# Antibody Fv design against a DUF1905 domain

The target is a DUF1905 domain-containing protein from the Terrabacteria group.

Target sequence: MHIVFDGEIIFWRGPAPWYFVTVPEVESREIKAISNVVTYGWGVIPVRVRIGDTEWKTSLFPKDDRYLVPIKADIRKAEQLEEGDEVTVELEIQE

Starting Fv, numbered sequentially along each chain: VH: QVQLQESGPGLVKPSQTLSLTCTVSAYSITSLAYWNWIRQHPGKGLEWIGYILVDGYTYYNPSLKSRVTISRDTSKNQFSLKLSSVTAADTAVYYCAREVVGEDDMSWGQGTTLTVSS VL: DIQMTQSPSSLSASVGDRVTITCRASQNLQFHVAWYQQKPGKVPKPLIYSGSNLESGVPSRFSGSGSGTDFTLTISSLQPEDVATYFCHQDFSFEDTFGAGTKLELK

Predicted structure:
């Protein structure tokens, strides 16, 4: 499955601070419907991600009926990304 | 800082199932992290076995997938490795490791030696 | 499965020598390679992440370079405490893969 969306880089200042982009509601439901993960829950989903010229593997993490895409420090450095930036995100979900 | 400690039997006979436990301190196993098992054969390189995530999702090295189960016990803050049908080729030092989501940092346990011998 | 071919498998060098260890990947990894140092009886210690970034507390004589399929760990001036086995590691694919290691010894 291949999904493309635009999103904003958000920084979470919780106990383990990290950066992420939220997958939009429609795309999140499409991912959940195809993933065959657990009967009632939103599960963590392995994914390949591309922003700009950088591609990497990570997992989609469920929150509030959407998925979060973690954006690691080395990715942010390579693509010169900061909190608040709008990015085009490409996801490839392994089936 | 997170601390990880492996524990297990040290010696297992061929065809049996080895069982190892990683006890985690200073952080909850329900935190956003990849909880890995990695092994190192005598005099050789490292081989990644698999991980378990916060919701119980597991992903295994395809070469081991048919024999591996990784599980967790959140009440004891532990995660565990079972490897079935062991042979002498499974003799190795076994490490558990935490890989934080969104960071390029991995914290390793001290390792525990497991020997498969008749 | 991504293969990491590390060379040489072993080498001997003198204190003060420049040491170069290479790792070749079976496919393009962009920059997703790390380097580890392991002394006998010890756990692996991270040295380099994301191809070229030095881990905290690692001496500046260590450096990493390369991208794509060819990666290099360099020790600019070998010290006696650098005797160890060095591993490359990729996390580009869903399964992690390590090189077979390079055993570094003093002459």
């Amino acid at each position: 499955m291949h999904i493309v969306f635009d999103g904003e880089i958000i920084f979470w200042r919780g106990p383990a601070p990290w950066y992420f982009v939220t997958v939009p509601e429609v795309e999140s439901r499409e991912i959940k419907a195809i993933s065959n993960v657990v009967t009632y829950g939103w599960g963590v989903i392995p994914v390949r991600v591309r922003i700009g010229d950088t591609e990497w593997k990570t997992s989609l993490f469920p929150k509030d009926d959407r998925y979060l895409v973690p954006i690691k420090a080395d990715i942010r450095k390579a693509e010169q990304l900061e909190e608040g930036d709008e990015v085009t995100v490409e996801l490839e979900i392994q089936e | 800082q997170v601390q990880l400690q492996e524990s297990g039997p040290g010696l297992v006979k061929p065809s049996q199932t080895l069982s190892l436990t990683c006890t985690v301190s200073a952080y909850s196993i329900t935190s956003l992290a990849y909880w890995n098992w990695i092994r190192q054969h005598p005099g050789k390189g490292l081989e990644w076995i698999g991980y378990i995530l916060v919701d119980g999702y597991t992903y295994y090295n395809p070469s081991l997938k048919s024999r591996v189960t990784i599980s967790r016990d959140t009440s004891k803050n532990q995660f565990s490795l079972k490897l079935s049908s062991v042979t002498a080729a499974d003799t190795a030092v076994y490490y558990c490791a935490r890989e934080v989501v969104g960071e390029d940092d991995m914290s390793w346990g001290q390792g525990t030696t497991l020997t498969v011998s008749s | 499965d991504i293969q990491m071919t590390q060379s040489p498998s072993s080498l001997s060098a003198s204190v003060g020598d420049r040491v170069t260890i290479t790792c070749r990947a079976s496919q393009n990894l962009q920059f997703h390679v790390a380097w580890y140092q392991q002394k006998p009886g010890k756990v692996p210690k991270p040295l380099i992440y994301s191809g070229s970034n030095l881990e905290s507390g690692v001496p500046s004589r260590f450096s990493g370079s390369g991208s794509g399929t060819d990666f290099t760990l360099t020790i600019s001036s070998l010290q006696p405490e650098d005797v160890a086995t060095y591993f490359c590691h990729q996390d580009f694919s869903f399964e992690d893969t390590f090189g077979a290691g390079t055993k570094l010894e003093l002459k």

Nobody measured binding here, so every structure and outcome below is a computed prediction.

## CDR-H1 and the light-chain loops

The first mutant pairs heavy-chain Leu32Met with light-chain His32Pro. Leu32 rests on the target's Trp18 and Phe61, while His32 hydrogen-bonds to the backbone of target Glu55 and lies against Trp56. Checked in silico, this looks like a major downgrade. No reliable binding pose emerges. Proline cannot reproduce histidine's side-chain hydrogen bond and may distort CDR-L1, though the methionine could also contribute.

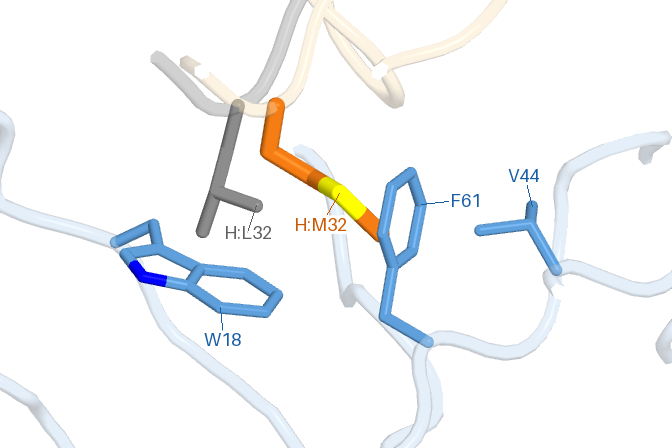
Heavy-chain Leu32Met, overlaid on the baseline pose near target Trp18, Val44 and Phe61, with the old side chain gray, the new one orange and target residues blue. The close-ups each come from a single predicted structure, whose polar contacts are dashed; the text follows the consensus of the predictions, so the two can differ.

Next come light-chain Asp91Asn, Phe92Ser and Phe94Tyr, all in CDR-L3. Asp91 only grazes target Lys57 and Lys72. Phe92 covers target Arg48 and Glu55, with a backbone hydrogen bond to Arg48, and Phe94 contacts Pro46, Val47, Lys57 and Gln94. If tested, this mutant is expected to finish far behind the baseline. Its placement is uncertain. Losing the ring at 92 is a plausible cause, but a charge disappears and a hydroxyl arrives too.

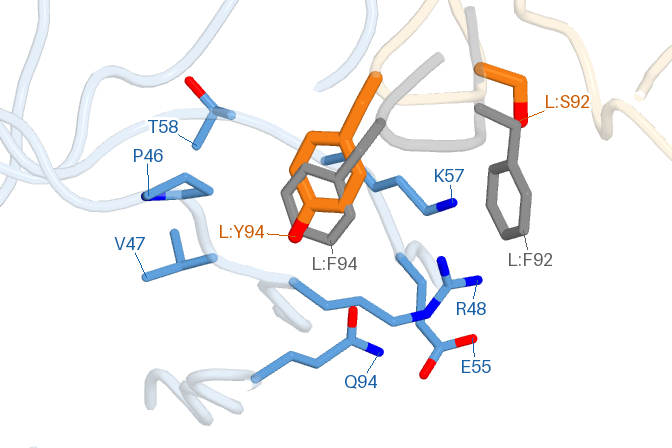
Light-chain Phe94Tyr and Phe92Ser, with target Pro46, Val47, Arg48, Glu55 and Lys57.

Light-chain Gln30Ser and Ser50His change two polar contacts. Gln30 hydrogen-bonds to the backbone of target Asp53 and Glu55, and Ser50 to target Asp74. Summed up briefly, the prediction is much worse. The model cannot settle on a pose. Serine may be too short to replace glutamine, and histidine may crowd Asp74.

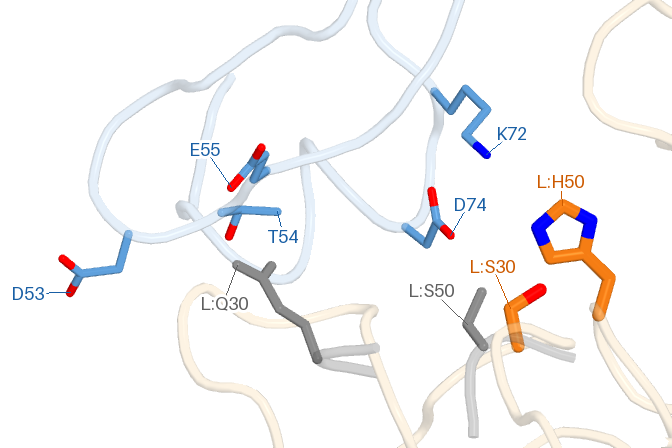
Light-chain Gln30Ser and Ser50His, overlaid on the baseline pose near target Asp53, Thr54, Glu55 and Asp74.

Light-chain Ser50Thr and Phe92Tyr revisit the contacts with target Asp74 and with Arg48 and Glu55, respectively. The predicted effect on binding is strongly negative. There is no dependable pose to inspect. These swaps add only a methyl and a hydroxyl, so at least one site may have little tolerance for extra atoms.

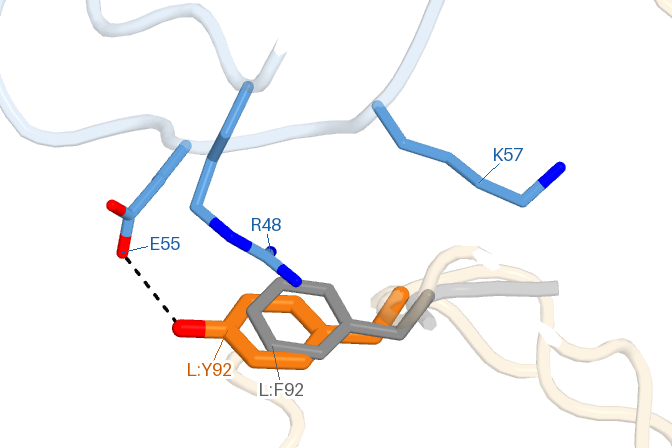
Light-chain Phe92Tyr, with target Arg48, Glu55 and Lys57.

Heavy-chain Tyr34Ala comes with light-chain Phe92Met. Tyr34 hydrogen-bonds to both the backbone and side chain of target Ser59, and Phe92 covers Arg48 and Glu55. In silico, the pair looks like a steep downgrade. The binding geometry is unresolved. Alanine cannot make tyrosine's hydrogen bonds, and flexible methionine may be a poor substitute for a flat ring.

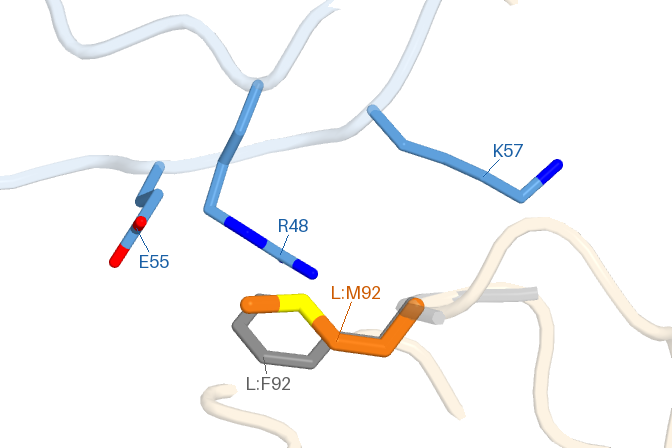
Light-chain Phe92Met beside target Arg48, Glu55 and Lys57.

## CDR-H3, CDR-H2 and the contacts around target Arg48

Heavy-chain Val101Pro changes a residue resting on target Phe61 and Pro70, and light-chain Phe92Tyr again changes the ring over Arg48 and Glu55. Put to a test, this mutant is predicted to trail the baseline badly. It has no convincing pose. Proline could bend CDR-H3, but two poor results sharing Tyr92 also cast suspicion on that hydroxyl.

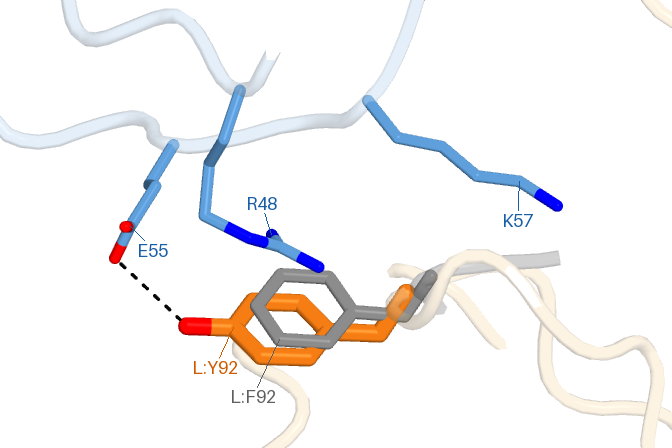
Light-chain Phe92Tyr near target Arg48, Glu55 and Lys57.

The next mutant carries heavy-chain Ser31Ile, Val100Asp and Val101Ile. Only Val101 has steady contacts, with target Phe61 and Pro70. In a word, the prediction is better, and all three swaps enter the baseline. Ile101 keeps both partners, Ile31 brushes target Ala16, and Asp100 makes no consistent contact. The extra carbon at 101 may fill the hydrophobic patch more snugly, but the contacts hardly change and do not explain the gain.

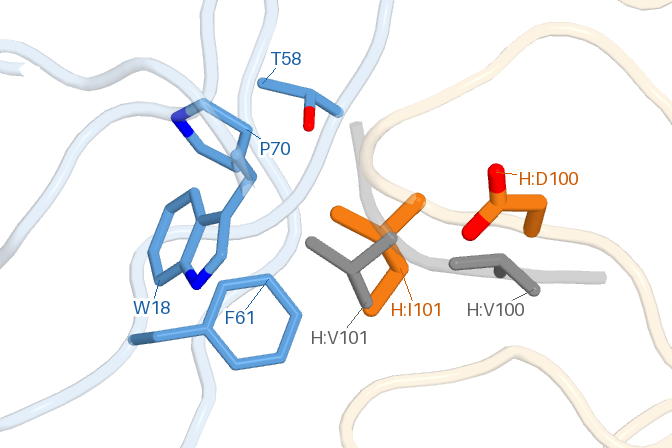
Heavy-chain Val101Ile and Val100Asp, with target Trp18, Thr58, Phe61 and Pro70.

Heavy-chain Asp55Met and Ile101Met follow. Asp55 touches target Val44 and hydrogen-bonds to its backbone, while Ile101 sits on Phe61 and Pro70. The modelled effect on binding is neutral, so the baseline stays. Met55 lies against target Gly43 and Val44 without the hydrogen bond, and Met101 shifts to Ser59. New packing may offset the lost contacts.

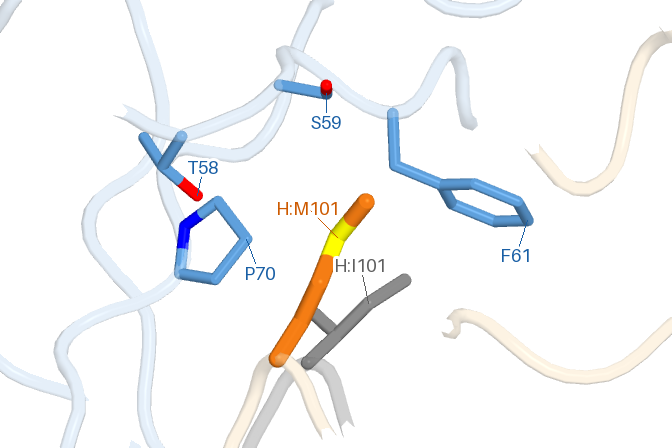
Heavy-chain Ile101Met, with target Thr58, Ser59, Phe61 and Pro70.

Light-chain Gln30Glu and Phe92Glu replace the glutamine bonded to the backbone of target Asp53 and Glu55 and the ring covering Arg48 and Glu55. Checked computationally, they look like a severe downgrade. No trustworthy pose results. Glutamate cannot donate hydrogen bonds as glutamine does, and both new charges would probably face repulsion from this acidic stretch, despite nearby Arg48.

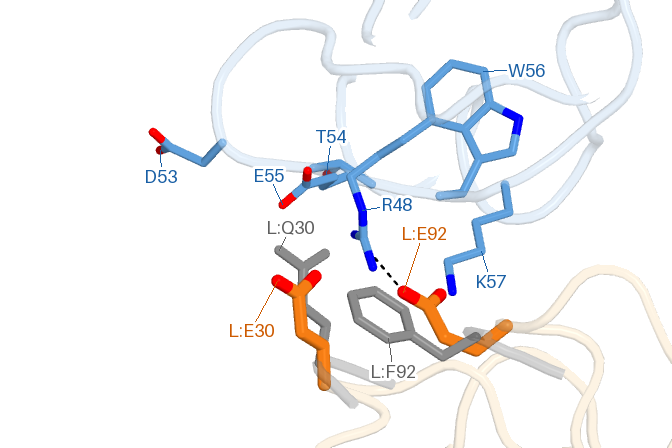
Light-chain Gln30Glu and Phe92Glu, with target Arg48, Asp53, Thr54 and Glu55.

Heavy-chain Tyr57Leu replaces a ring lying on target Pro46, and light-chain Phe92His alters the one over Arg48 and Glu55. At the bench, this mutant would be expected to fall well short of the baseline. Its docking is uncertain. Leucine gives up aromatic stacking against proline, while histidine is smaller and more polar than phenylalanine, so either could be responsible.

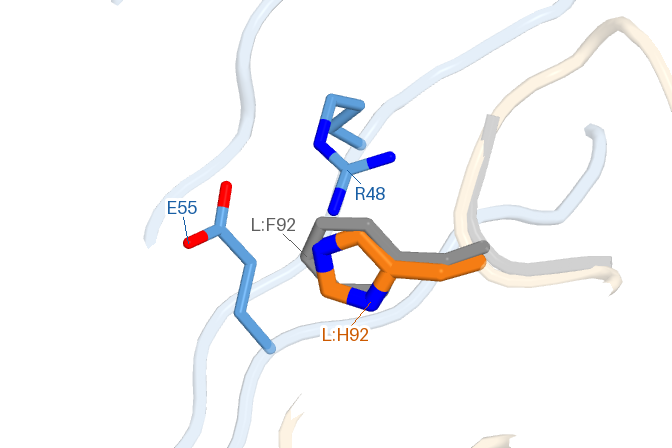
Light-chain Phe92His beside target Arg48 and Glu55.

## Around target Trp18 and Lys57

Heavy-chain Gly102Leu is paired with light-chain Asp96Glu. Gly102 merely skims target Trp18, Lys72 and Ala73, while Asp96 forms a salt bridge with Lys57. My one-word summary of the prediction is better, and both swaps carry forward.

Leu102 now lies against target Trp18 and Pro70, though heavy-chain Ile101 loses Pro70. Glu96 keeps the salt bridge. Heavy-chain Tyr34 gains packing and Tyr51 a hydrogen bond with target Lys57, and heavy-chain Leu53 reaches Pro46. Leucine probably covers hydrophobic surface that glycine left open, although the longer acid may also help organize the contacts around Lys57.

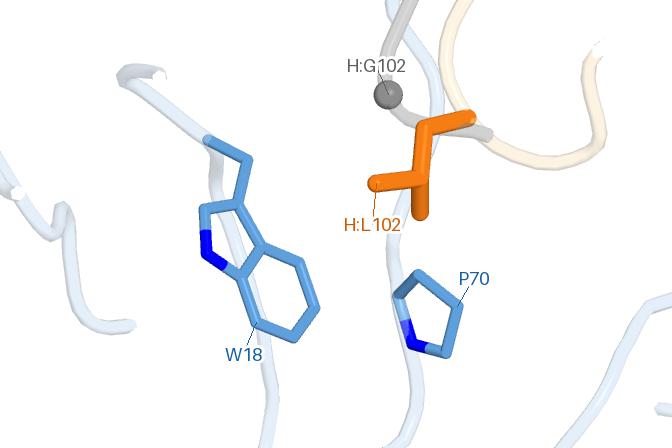
Heavy-chain Gly102Leu, with target Trp18 and Pro70.

Heavy-chain Tyr34Leu and Tyr59Phe arrive with light-chain Phe31Trp. In the baseline, Tyr34 leans on target Lys57, Tyr59 on Pro46, and Phe31 on Thr54, Asp74, Ile75 and Ala78. The computed effect on binding is neutral, and none is kept.

Phe59 and Trp31 retain their partners, suggesting both sites accept another aromatic. Leu34 hardly reaches Lys57, and heavy-chain Leu102 loses target Trp18. Possibly in compensation, heavy-chain Tyr57 picks up target Val38 and Thr39, and light-chain Asn53 hydrogen-bonds to Asp74.

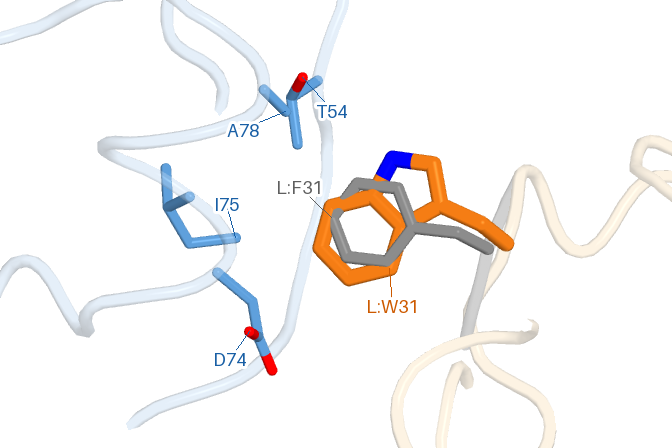
Light-chain Phe31Trp, with target Thr54, Asp74, Ile75 and Ala78.

## The target backbone near Val38 and Val47

Heavy-chain Asp55Ser accompanies light-chain Phe94His. Asp55 touches target Gly43 and Val44 and hydrogen-bonds to the Val44 backbone. Phe94 contacts target Pro46, Val47, Arg48, Lys57 and Gln94. In silico, this looks like an upgrade, and both swaps join the baseline.

Ser55 keeps those contacts and adds a backbone-to-backbone hydrogen bond with target Val38. His94 gives up Arg48 and Gln94 but hydrogen-bonds to the Val47 backbone. Heavy-chain Tyr34 gains hydrogen bonds to target Thr58 and Ser59, while heavy-chain Tyr51 and light-chain Ser93 lose theirs to Lys57. The smaller serine may let CDR-H2 sit closer, and histidine offers a polar nitrogen while remaining a flat ring. Their separate contributions are unknown.

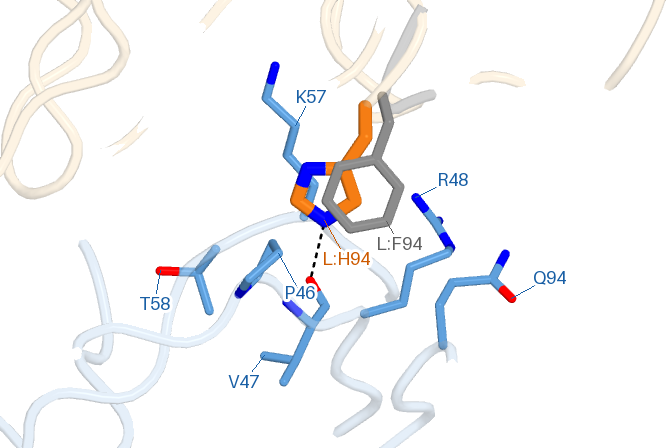
Light-chain Phe94His, with target Pro46, Val47, Arg48, Lys57 and Gln94.

Next are heavy-chain Gly56Glu and Tyr57Asn with light-chain Ser93Glu. Gly56 grazes target Val38, and Ser93 grazes Arg48 and Lys57. Tyr57 spreads across target Asn36, Val37, Ile45 and Pro46 and hydrogen-bonds to the Asn36 backbone. If tested, this mutant is predicted to land far behind the baseline.

Asn57 bonds to the target's Val38 backbone but retains only Pro46 as a packing partner. Glu56 touches target Tyr40, and the Glu93 backbone bonds to Lys57. Heavy-chain Leu53 and Ser55 lose packing on target Val44 and Gly43, respectively. The new hydrogen bonds probably cannot replace the tyrosine's broad coverage, and removing glycine may strain the turn.

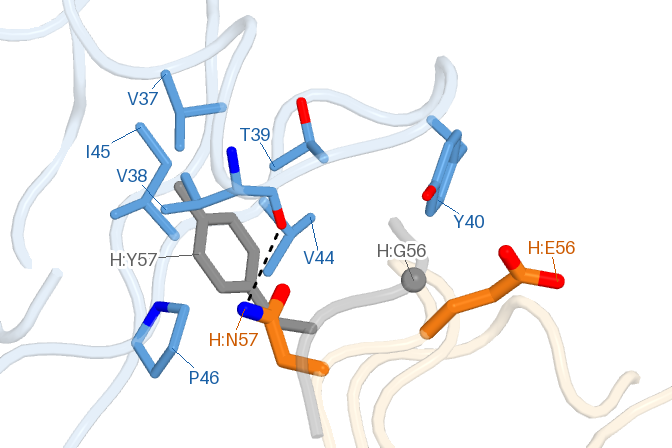
Heavy-chain Tyr57Asn and Gly56Glu, with target Val37, Val38, Tyr40, Ile45 and Pro46.

## The patches at target Phe61 and Asp74

Heavy-chain Leu102Phe comes with light-chain Phe31Met and Ser50Leu. Leu102 contacts target Trp18, Phe61 and Pro70, Phe31 covers Thr54, Asp74 and Ala78, and Ser50 hydrogen-bonds to Asp74. In a word, the prediction is worse, so the baseline stands.

Phe102 keeps its partners and adds target Ala16 and Phe20. However, Met31 touches only target Ile75, Leu50 meets Asp74 without a hydrogen bond, and light-chain His94 loses its bond to Val47. Burying a carboxylate against leucine and dropping the ring at 31 may outweigh the added packing, so Phe102 itself is not necessarily harmful.

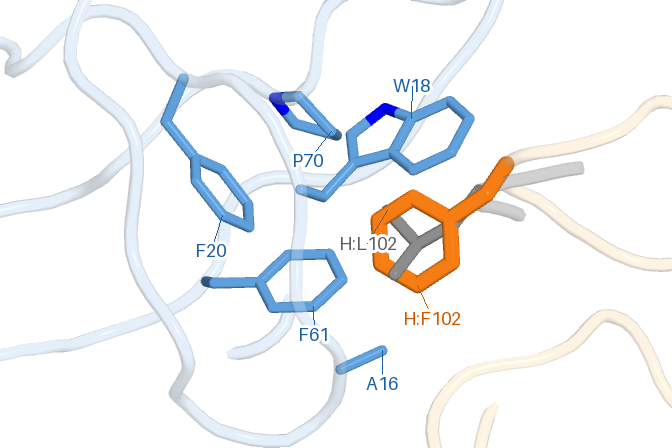
Heavy-chain Leu102Phe, with target Ala16, Trp18, Phe20, Phe61 and Pro70.

## The interface as a whole

The best design carries heavy-chain Ser31Ile, Asp55Ser, Val100Asp, Val101Ile and Gly102Leu, plus light-chain Phe94His and Asp96Glu. It is predicted to bind far better than the starting Fv, with a confidently modelled interface.

Final sequence: VH: QVQLQESGPGLVKPSQTLSLTCTVSAYSITILAYWNWIRQHPGKGLEWIGYILVSGYTYYNPSLKSRVTISRDTSKNQFSLKLSSVTAADTAVYYCAREDILEDDMSWGQGTTLTVSS VL: DIQMTQSPSSLSASVGDRVTITCRASQNLQFHVAWYQQKPGKVPKPLIYSGSNLESGVPSRFSGSGSGTDFTLTISSLQPEDVATYFCHQDFSHEETFGAGTKLELK

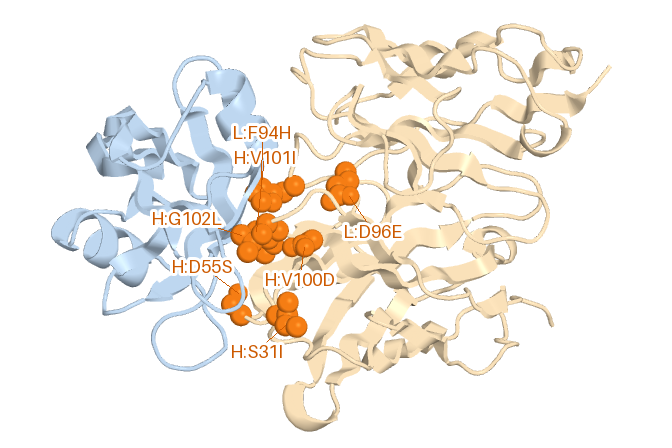
The final complex, with the target pale blue, the binder pale orange and side chains that differ from the start as orange spheres.

On the heavy chain, the predictions favor hydrophobic side chains at 32, 101 and 102 over the target's Trp18, Phe61 and Pro70. They also favor small, polar Ser55 near target Val38 and Val44, and the broad Tyr57 ring across Asn36, Val37, Ile45 and Pro46. Tyr34 bonds to target Thr58 and Ser59, though leucine is tolerated there in one combination. Acids suit the target's lysines: heavy-chain Glu99 and light-chain Glu96 pair with Lys57, and heavy-chain Asp104 with Lys72.

On the light chain, they favor Gln30, His32 and His94 as hydrogen-bond partners for the target backbone, an aromatic at 31, and Ser50 beside target Asp74. Phe92 is worth keeping over target Arg48 and Glu55, since every mutant that changes it loses a reliable pose.

The predictions argue against prolines in the contact loops, new acids near target Asp53 and Glu55, extra bulk at light-chain 50, and shrinking heavy-chain Tyr57. Every swap was tried in combination, so these single-position preferences remain inferences.